How does a protein grip a surface where acidic side chains, comfortable in water, lie beside aromatic rings and a methionine, mostly on loops? That is the problem this site on an SRPBCC domain-containing protein poses for a nanobody. All structures and binding effects here, however plausible, are computed rather than measured.

The target sequence: RVWAELTSSGTPRGWLYDTIATSDWQPGSRYEMRTEDGFLMIDGEVLESEAPNRLHLGFGCHWDAEVDAEEPGTLSYDLRSIGDATELTVTSADLGPATRASAEESNDEIYAGLKAQLES

The starting nanobody: QVQLVESGGGLVQAGGSLRLSCAASGFIDDSYITYWYRQAPGKEREWVAAINIAGGDTRYADSVKGRFTISRDNAKNTVYLQMNSLKPEDTAVYYCNVLDLSPGRPPKMYWGQGTQVTVSA

Numbering runs sequentially along each chain, not by an antibody scheme. At the outset, the binder's CDR1, CDR2 and framework meet the target loop from Thr35 to Phe39. CDR3 covers target Tyr17, Met41 and Trp63 and reaches the helix bearing Glu105 and Glu109. Each step alters the baseline, meaning the best design so far.

We begin with I33R/M109Q. Binder Ile33 rests against target Phe39, and binder Met109 against target Tyr17 and Asp18. In the prediction, I33R/M109Q seems to enhance affinity, and it becomes the baseline. Arg33 keeps the Phe39 contact and adds a salt bridge to target Asp37, while Gln109 stays on Tyr17 and hydrogen-bonds to Asp18. Both offer a carbon stem for a ring and a polar tip for a carboxylate, so either could account for the gain.

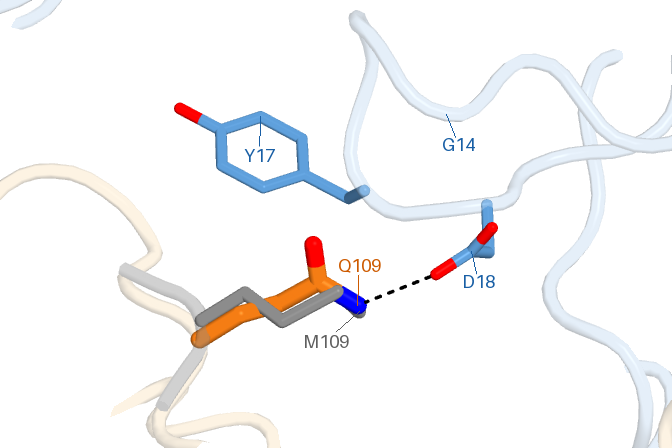
M109Q beside target Tyr17 and Asp18, with the old side chain gray, the new one orange and target residues blue. Here and below, any dashes link polar atoms that lie close in one sampled model; only those that persist from model to model count as bonds in the text.

Next comes R33F/Y35F. Binder Arg33 touches target Asp37 and Phe39, while binder Tyr35 lies against target Glu36 and Asp37, hydrogen-bonding to the latter. Per the model, R33F/Y35F probably lowers affinity for the target sharply. No reliable bound arrangement emerges. Phenylalanine has neither charge nor hydroxyl, so Asp37 may be left short of polar partners.

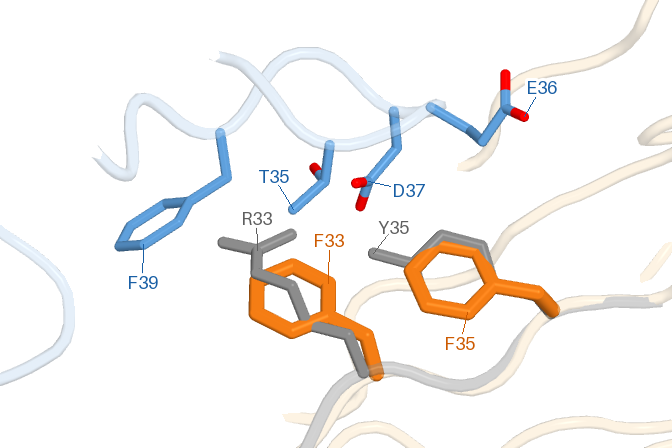
R33F/Y35F laid onto the earlier pose, near target Glu36, Asp37 and Phe39.

A50H/P106N alters binder Ala50, which sits against target Asp37, and binder Pro106, which meets Ser102, Glu105 and Ser106 of the target helix. By prediction, the variant should bind much less tightly than the baseline. Its placement is uncertain. Histidine may crowd Asp37, or asparagine may suit the helix poorly.

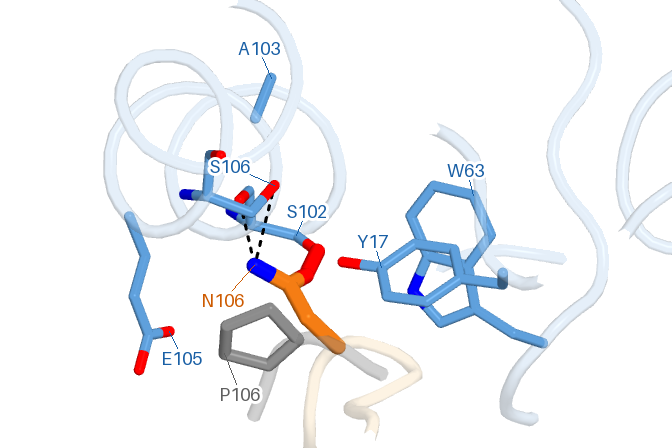
P106N with target Ser102, Glu105 and Ser106.

L101F/P107M falls within CDR3. Binder Leu101 touches target Phe39 and Met41. Binder Pro107 nestles among target Tyr17, Met41 and Trp63, with a backbone hydrogen bond to Tyr17. After L101F/P107M, the modelled binder likely binds far more loosely. There are no trustworthy new contacts to inspect, but both replacements are hydrophobic, which suggests that shape matters here as well as greasiness.

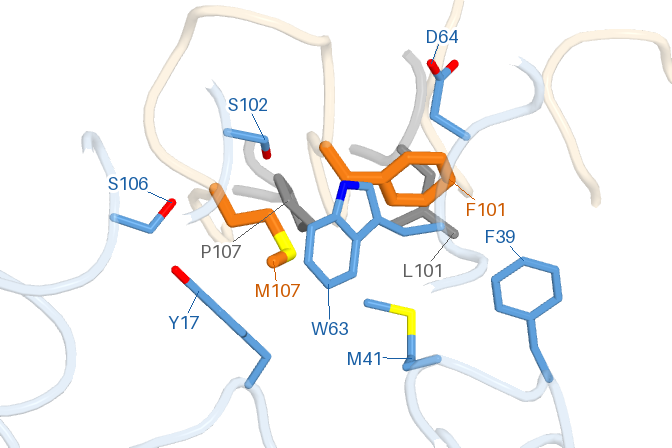
L101F/P107M among target Tyr17, Phe39, Met41 and Trp63.

Y35R/L101D/S102T replaces binder Tyr35, a hydrogen-bond partner of target Asp37, and binder Leu101, on target Phe39 and Met41. It also changes the binder's Ser102, which only grazes target Asp64. The combination seems to diminish predicted affinity greatly, and the model cannot settle on a complex. Putting a carboxylate against nonpolar side chains is a plausible cost, though the other changes may contribute.

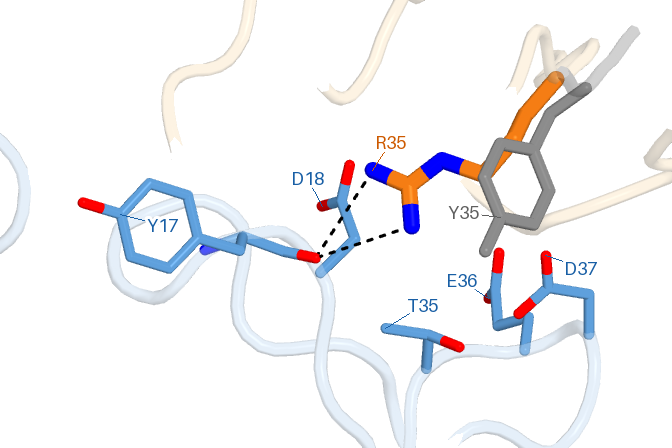
Y35R near target Asp18, Glu36 and Asp37.

In L99V/L101V/G104S, binder Leu99 starts out on target Tyr17, and binder Leu101 on target Phe39 and Met41. Binder Gly104 makes a backbone hydrogen bond to target Asp64. Per the model, these changes probably lower affinity a great deal. The geometry is unresolved, but the shorter valines may fail to reach the hydrophobic patch, and serine may resist a turn that glycine allows.

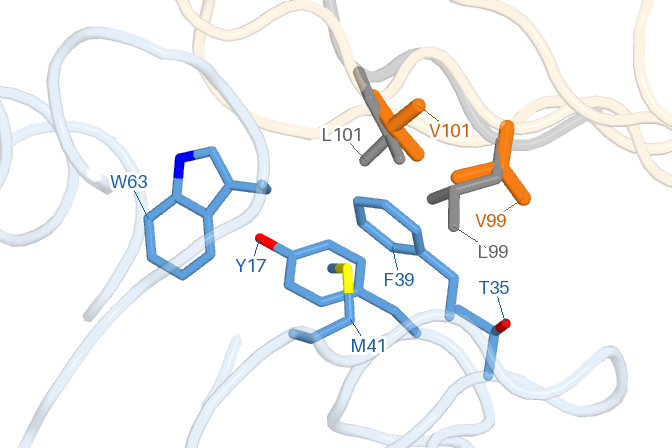
L99V/L101V laid onto the earlier pose, with target Tyr17, Phe39 and Met41.

The next step is G55D/P106A/Q109K. Binder Gly55, in CDR2, has no lasting target contact. Binder Pro106 lies on the target helix, and binder Gln109 touches target Tyr17 and hydrogen-bonds to Asp18. This variant should, by the computation, bind more tightly than the baseline, and all its changes carry forward.

Lys109 keeps the Tyr17 contact and forms a salt bridge with Asp18. Ala106 gives up target Ser106, stays against Ser102 and Glu105, and gains a backbone hydrogen bond to Glu105, perhaps because alanine has the amide hydrogen that proline lacks. Elsewhere, binder Tyr37 gains a hydrogen bond to target Glu36, while binder Asp55 finds no steady partner. The new polar bonds probably help, but the credit cannot be divided.

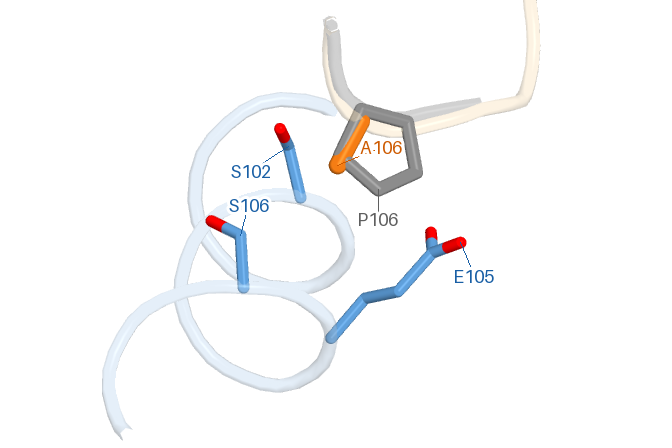
P106A beside target Ser102, Glu105 and Ser106.

P107F/K108R changes binder Pro107, seated among target Tyr17, Met41 and Trp63, and binder Lys108, salt-bridged to target Glu109. After these changes, the binder is predicted to bind much more loosely. No convincing complex results. Since arginine preserves the charge, the bulky phenylalanine is the likelier cause.

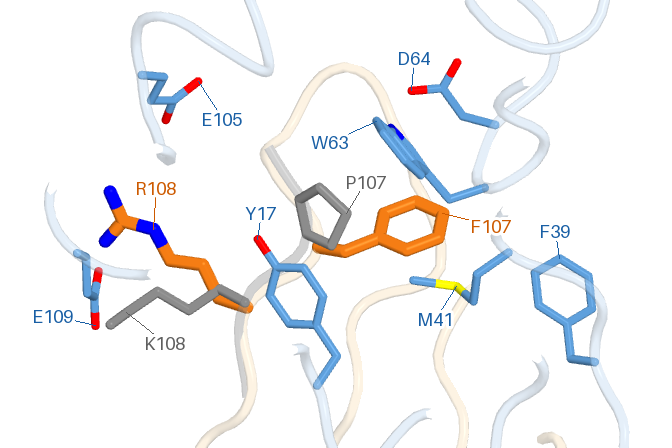
P107F/K108R laid onto the earlier pose, with target Tyr17, Trp63 and Glu109.

R33L/P107F/K109R alters that same proline along with binder Arg33 and Lys109, which pair with target Asp37 and Asp18 respectively. It seems to diminish computed affinity severely, leaving the binding mode unclear. The repeat of P107F adds to the suspicion against it, although leucine also forfeits the Asp37 salt bridge.

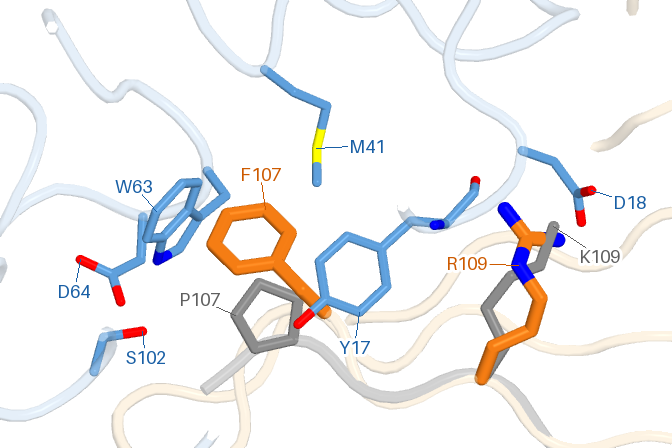
P107F/K109R laid onto the earlier pose, with target Tyr17, Asp18 and Trp63.

D29S/Y32R changes binder Asp29 and Tyr32, CDR1 residues with no consistent hold on the target. Per the model, D29S/Y32R probably boosts affinity, and it joins the baseline. Neither new residue makes steady contact either. At target Asp64, binder Gly104 gains a backbone hydrogen bond while binder Pro103 loses contact. These shifts do not clearly explain the result, though a more positive binder may suit an acidic site.

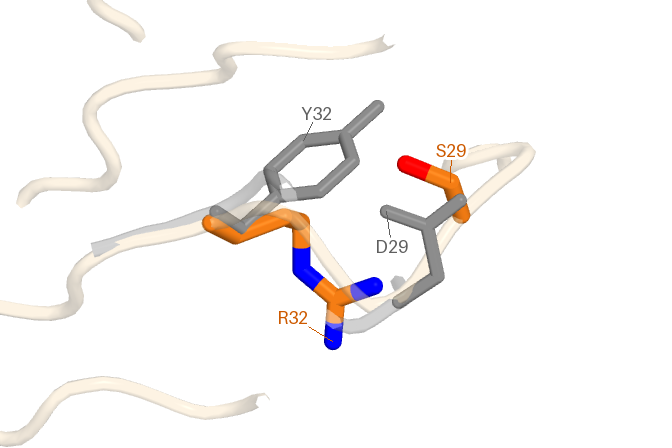
D29S/Y32R with the old binder laid onto the new pose, and no target residue near enough to draw.

R33P/L99M/G104D involves binder Arg33, on target Asp37 and Phe39; binder Leu99, now on target Tyr17 and Met41; and binder Gly104, bonded to target Asp64. The variant is expected to bind far less tightly than the baseline. Without a dependable structure, we can only infer why: proline removes a salt bridge and constrains the backbone, and the new aspartate may repel Asp64.

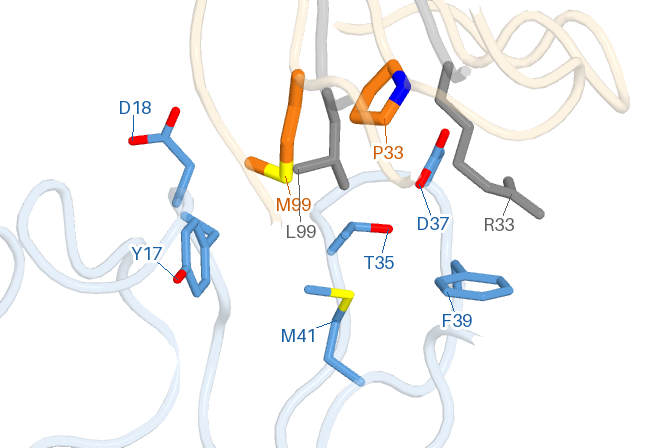
R33P/L99M with target Tyr17, Asp37, Phe39 and Met41.

A106Y/P107Y/K109H replaces binder Ala106 on the target helix, binder Pro107 in the hydrophobic patch, and binder Lys109 at target Tyr17 and Asp18. After these changes, the modelled binder likely holds on far more loosely. Its position is poorly defined. Adjacent tyrosines may be too large, and histidine, mostly neutral, is a doubtful substitute in a salt bridge.

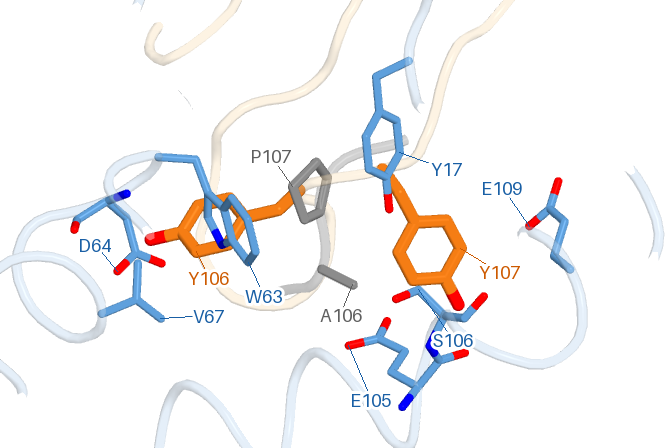
A106Y/P107Y laid onto the earlier pose, with target Tyr17, Trp63 and Glu105.

Y35L/A50H changes binder Tyr35 and Ala50, which both touch target Asp37, the tyrosine with a hydrogen bond. The pair seems to diminish predicted affinity steeply, and the model offers no firm placement. Leucine cannot supply that bond, and histidine may again be too big for alanine's space.

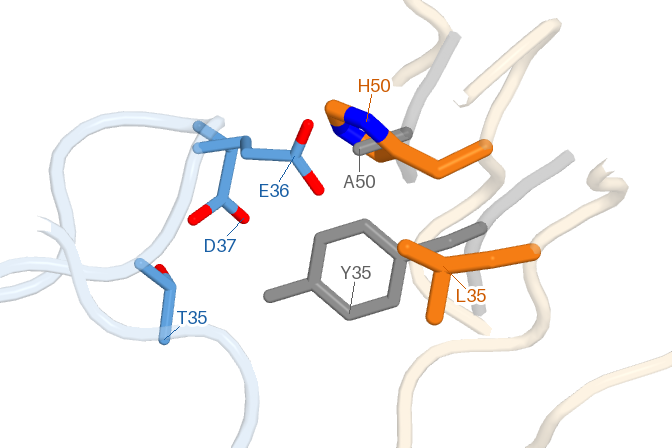
Y35L/A50H beside target Thr35, Glu36 and Asp37.

L99V/L101Q returns to the binder leucines that together cover target Tyr17, Phe39 and Met41. Per the model, it probably lowers affinity by a wide margin. The new contacts cannot be read reliably, but shortening one side chain and making the other polar would plausibly weaken this hydrophobic cover.

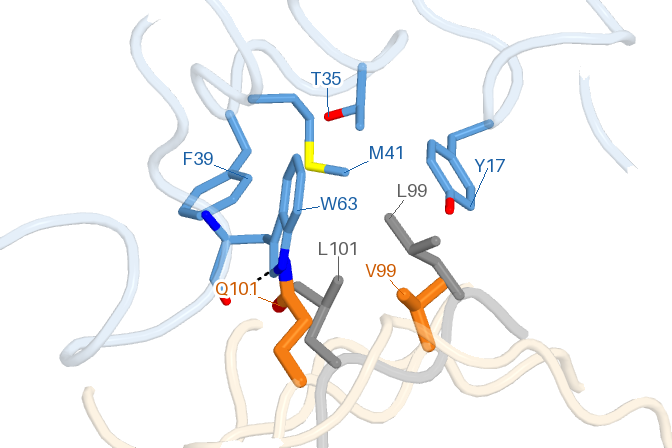
L99V/L101Q with target Tyr17, Phe39 and Met41.

R33Y/P107G exchanges binder Arg33, at target Asp37 and Phe39, and binder Pro107, at target Tyr17, Met41 and Trp63. The variant should, as modelled, bind much less tightly than the baseline. No clear binding geometry appears. Tyrosine lacks arginine's charge, while glycine may leave proline's space empty and slacken the loop.

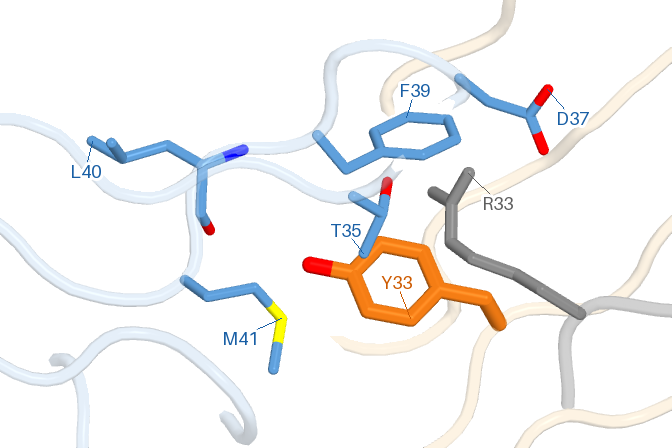
R33Y near target Asp37, Phe39 and Met41.

A50V/R59K/P107L changes binder Ala50 and Arg59, both against target Asp37, along with binder Pro107 in the hydrophobic patch. After these changes, binding is predicted to be far looser. Val50 still touches Asp37, Lys59 hydrogen-bonds to that residue's backbone, and binder Tyr35 gains a hydrogen bond to target Thr35. Leu107 makes backbone hydrogen bonds to target Tyr17 and Ser106 and rests on Tyr17 and Trp63, but loses Met41.

Nearby, binder Gly104 loses its bond to target Asp64, binder Arg105 its salt bridge to target Glu105, and binder Ala106 its contact with target Ser102. This suggests that proline helps position the surrounding loop, and that new hydrogen bonds need not make up for disturbing it.

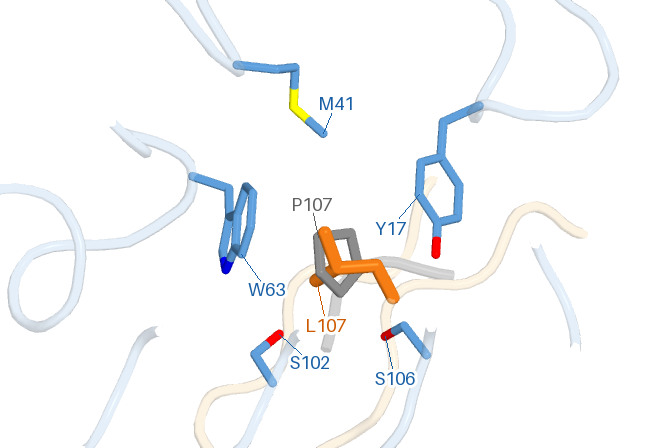
P107L among target Tyr17, Met41, Trp63 and Ser106.

The best design overall is the baseline reached with D29S/Y32R, which differs from the start by D29S/Y32R/I33R/G55D/P106A/M109K. It is predicted to bind far better than the starting nanobody, with moderate confidence in the modelled interface.

Its sequence: QVQLVESGGGLVQAGGSLRLSCAASGFISDSRRTYWYRQAPGKEREWVAAINIADGDTRYADSVKGRFTISRDNAKNTVYLQMNSLKPEDTAVYYCNVLDLSPGRAPKKYWGQGTQVTVSA

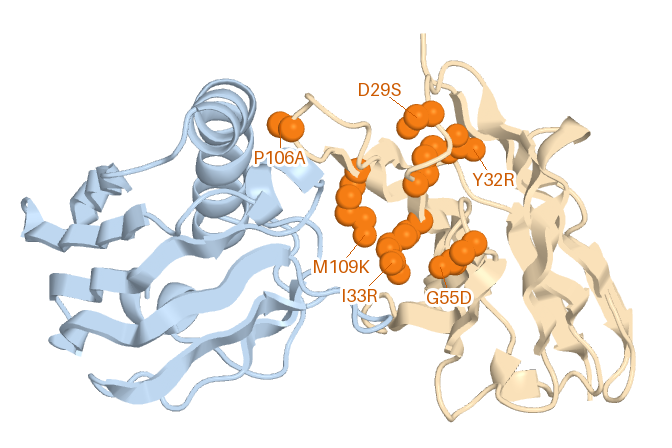
The whole final complex, with the target pale blue, the binder pale orange and side chains that differ from the start as orange spheres.

For this target, the predictions favor a closely fitted hydrophobic center with polar partners for the surrounding acids. In the center, they favor binder Leu99, Leu101 and Pro107 over target Tyr17, Phe39, Met41 and Trp63. Around it, they favor positive side chains at binder positions 33, 105, 108 and 109, facing target Asp37, Glu105, Glu109 and Asp18 respectively. Binder Tyr35 hydrogen-bonds to target Asp37, and binder Tyr37 to target Asp18 and Glu36, while binder Trp47, Ala50 and Arg59 lie against the Asp37 loop. The binder's small Gly104 and Ala106 contribute backbone hydrogen bonds.

The predictions disfavor replacing the binder's central proline or leucines, enlarging Ala50 or Gly104, exchanging Tyr35, or removing the charge at position 33. Because every change is tested alongside others, these preferences are patterns across variants, and no single residue's effect is isolated.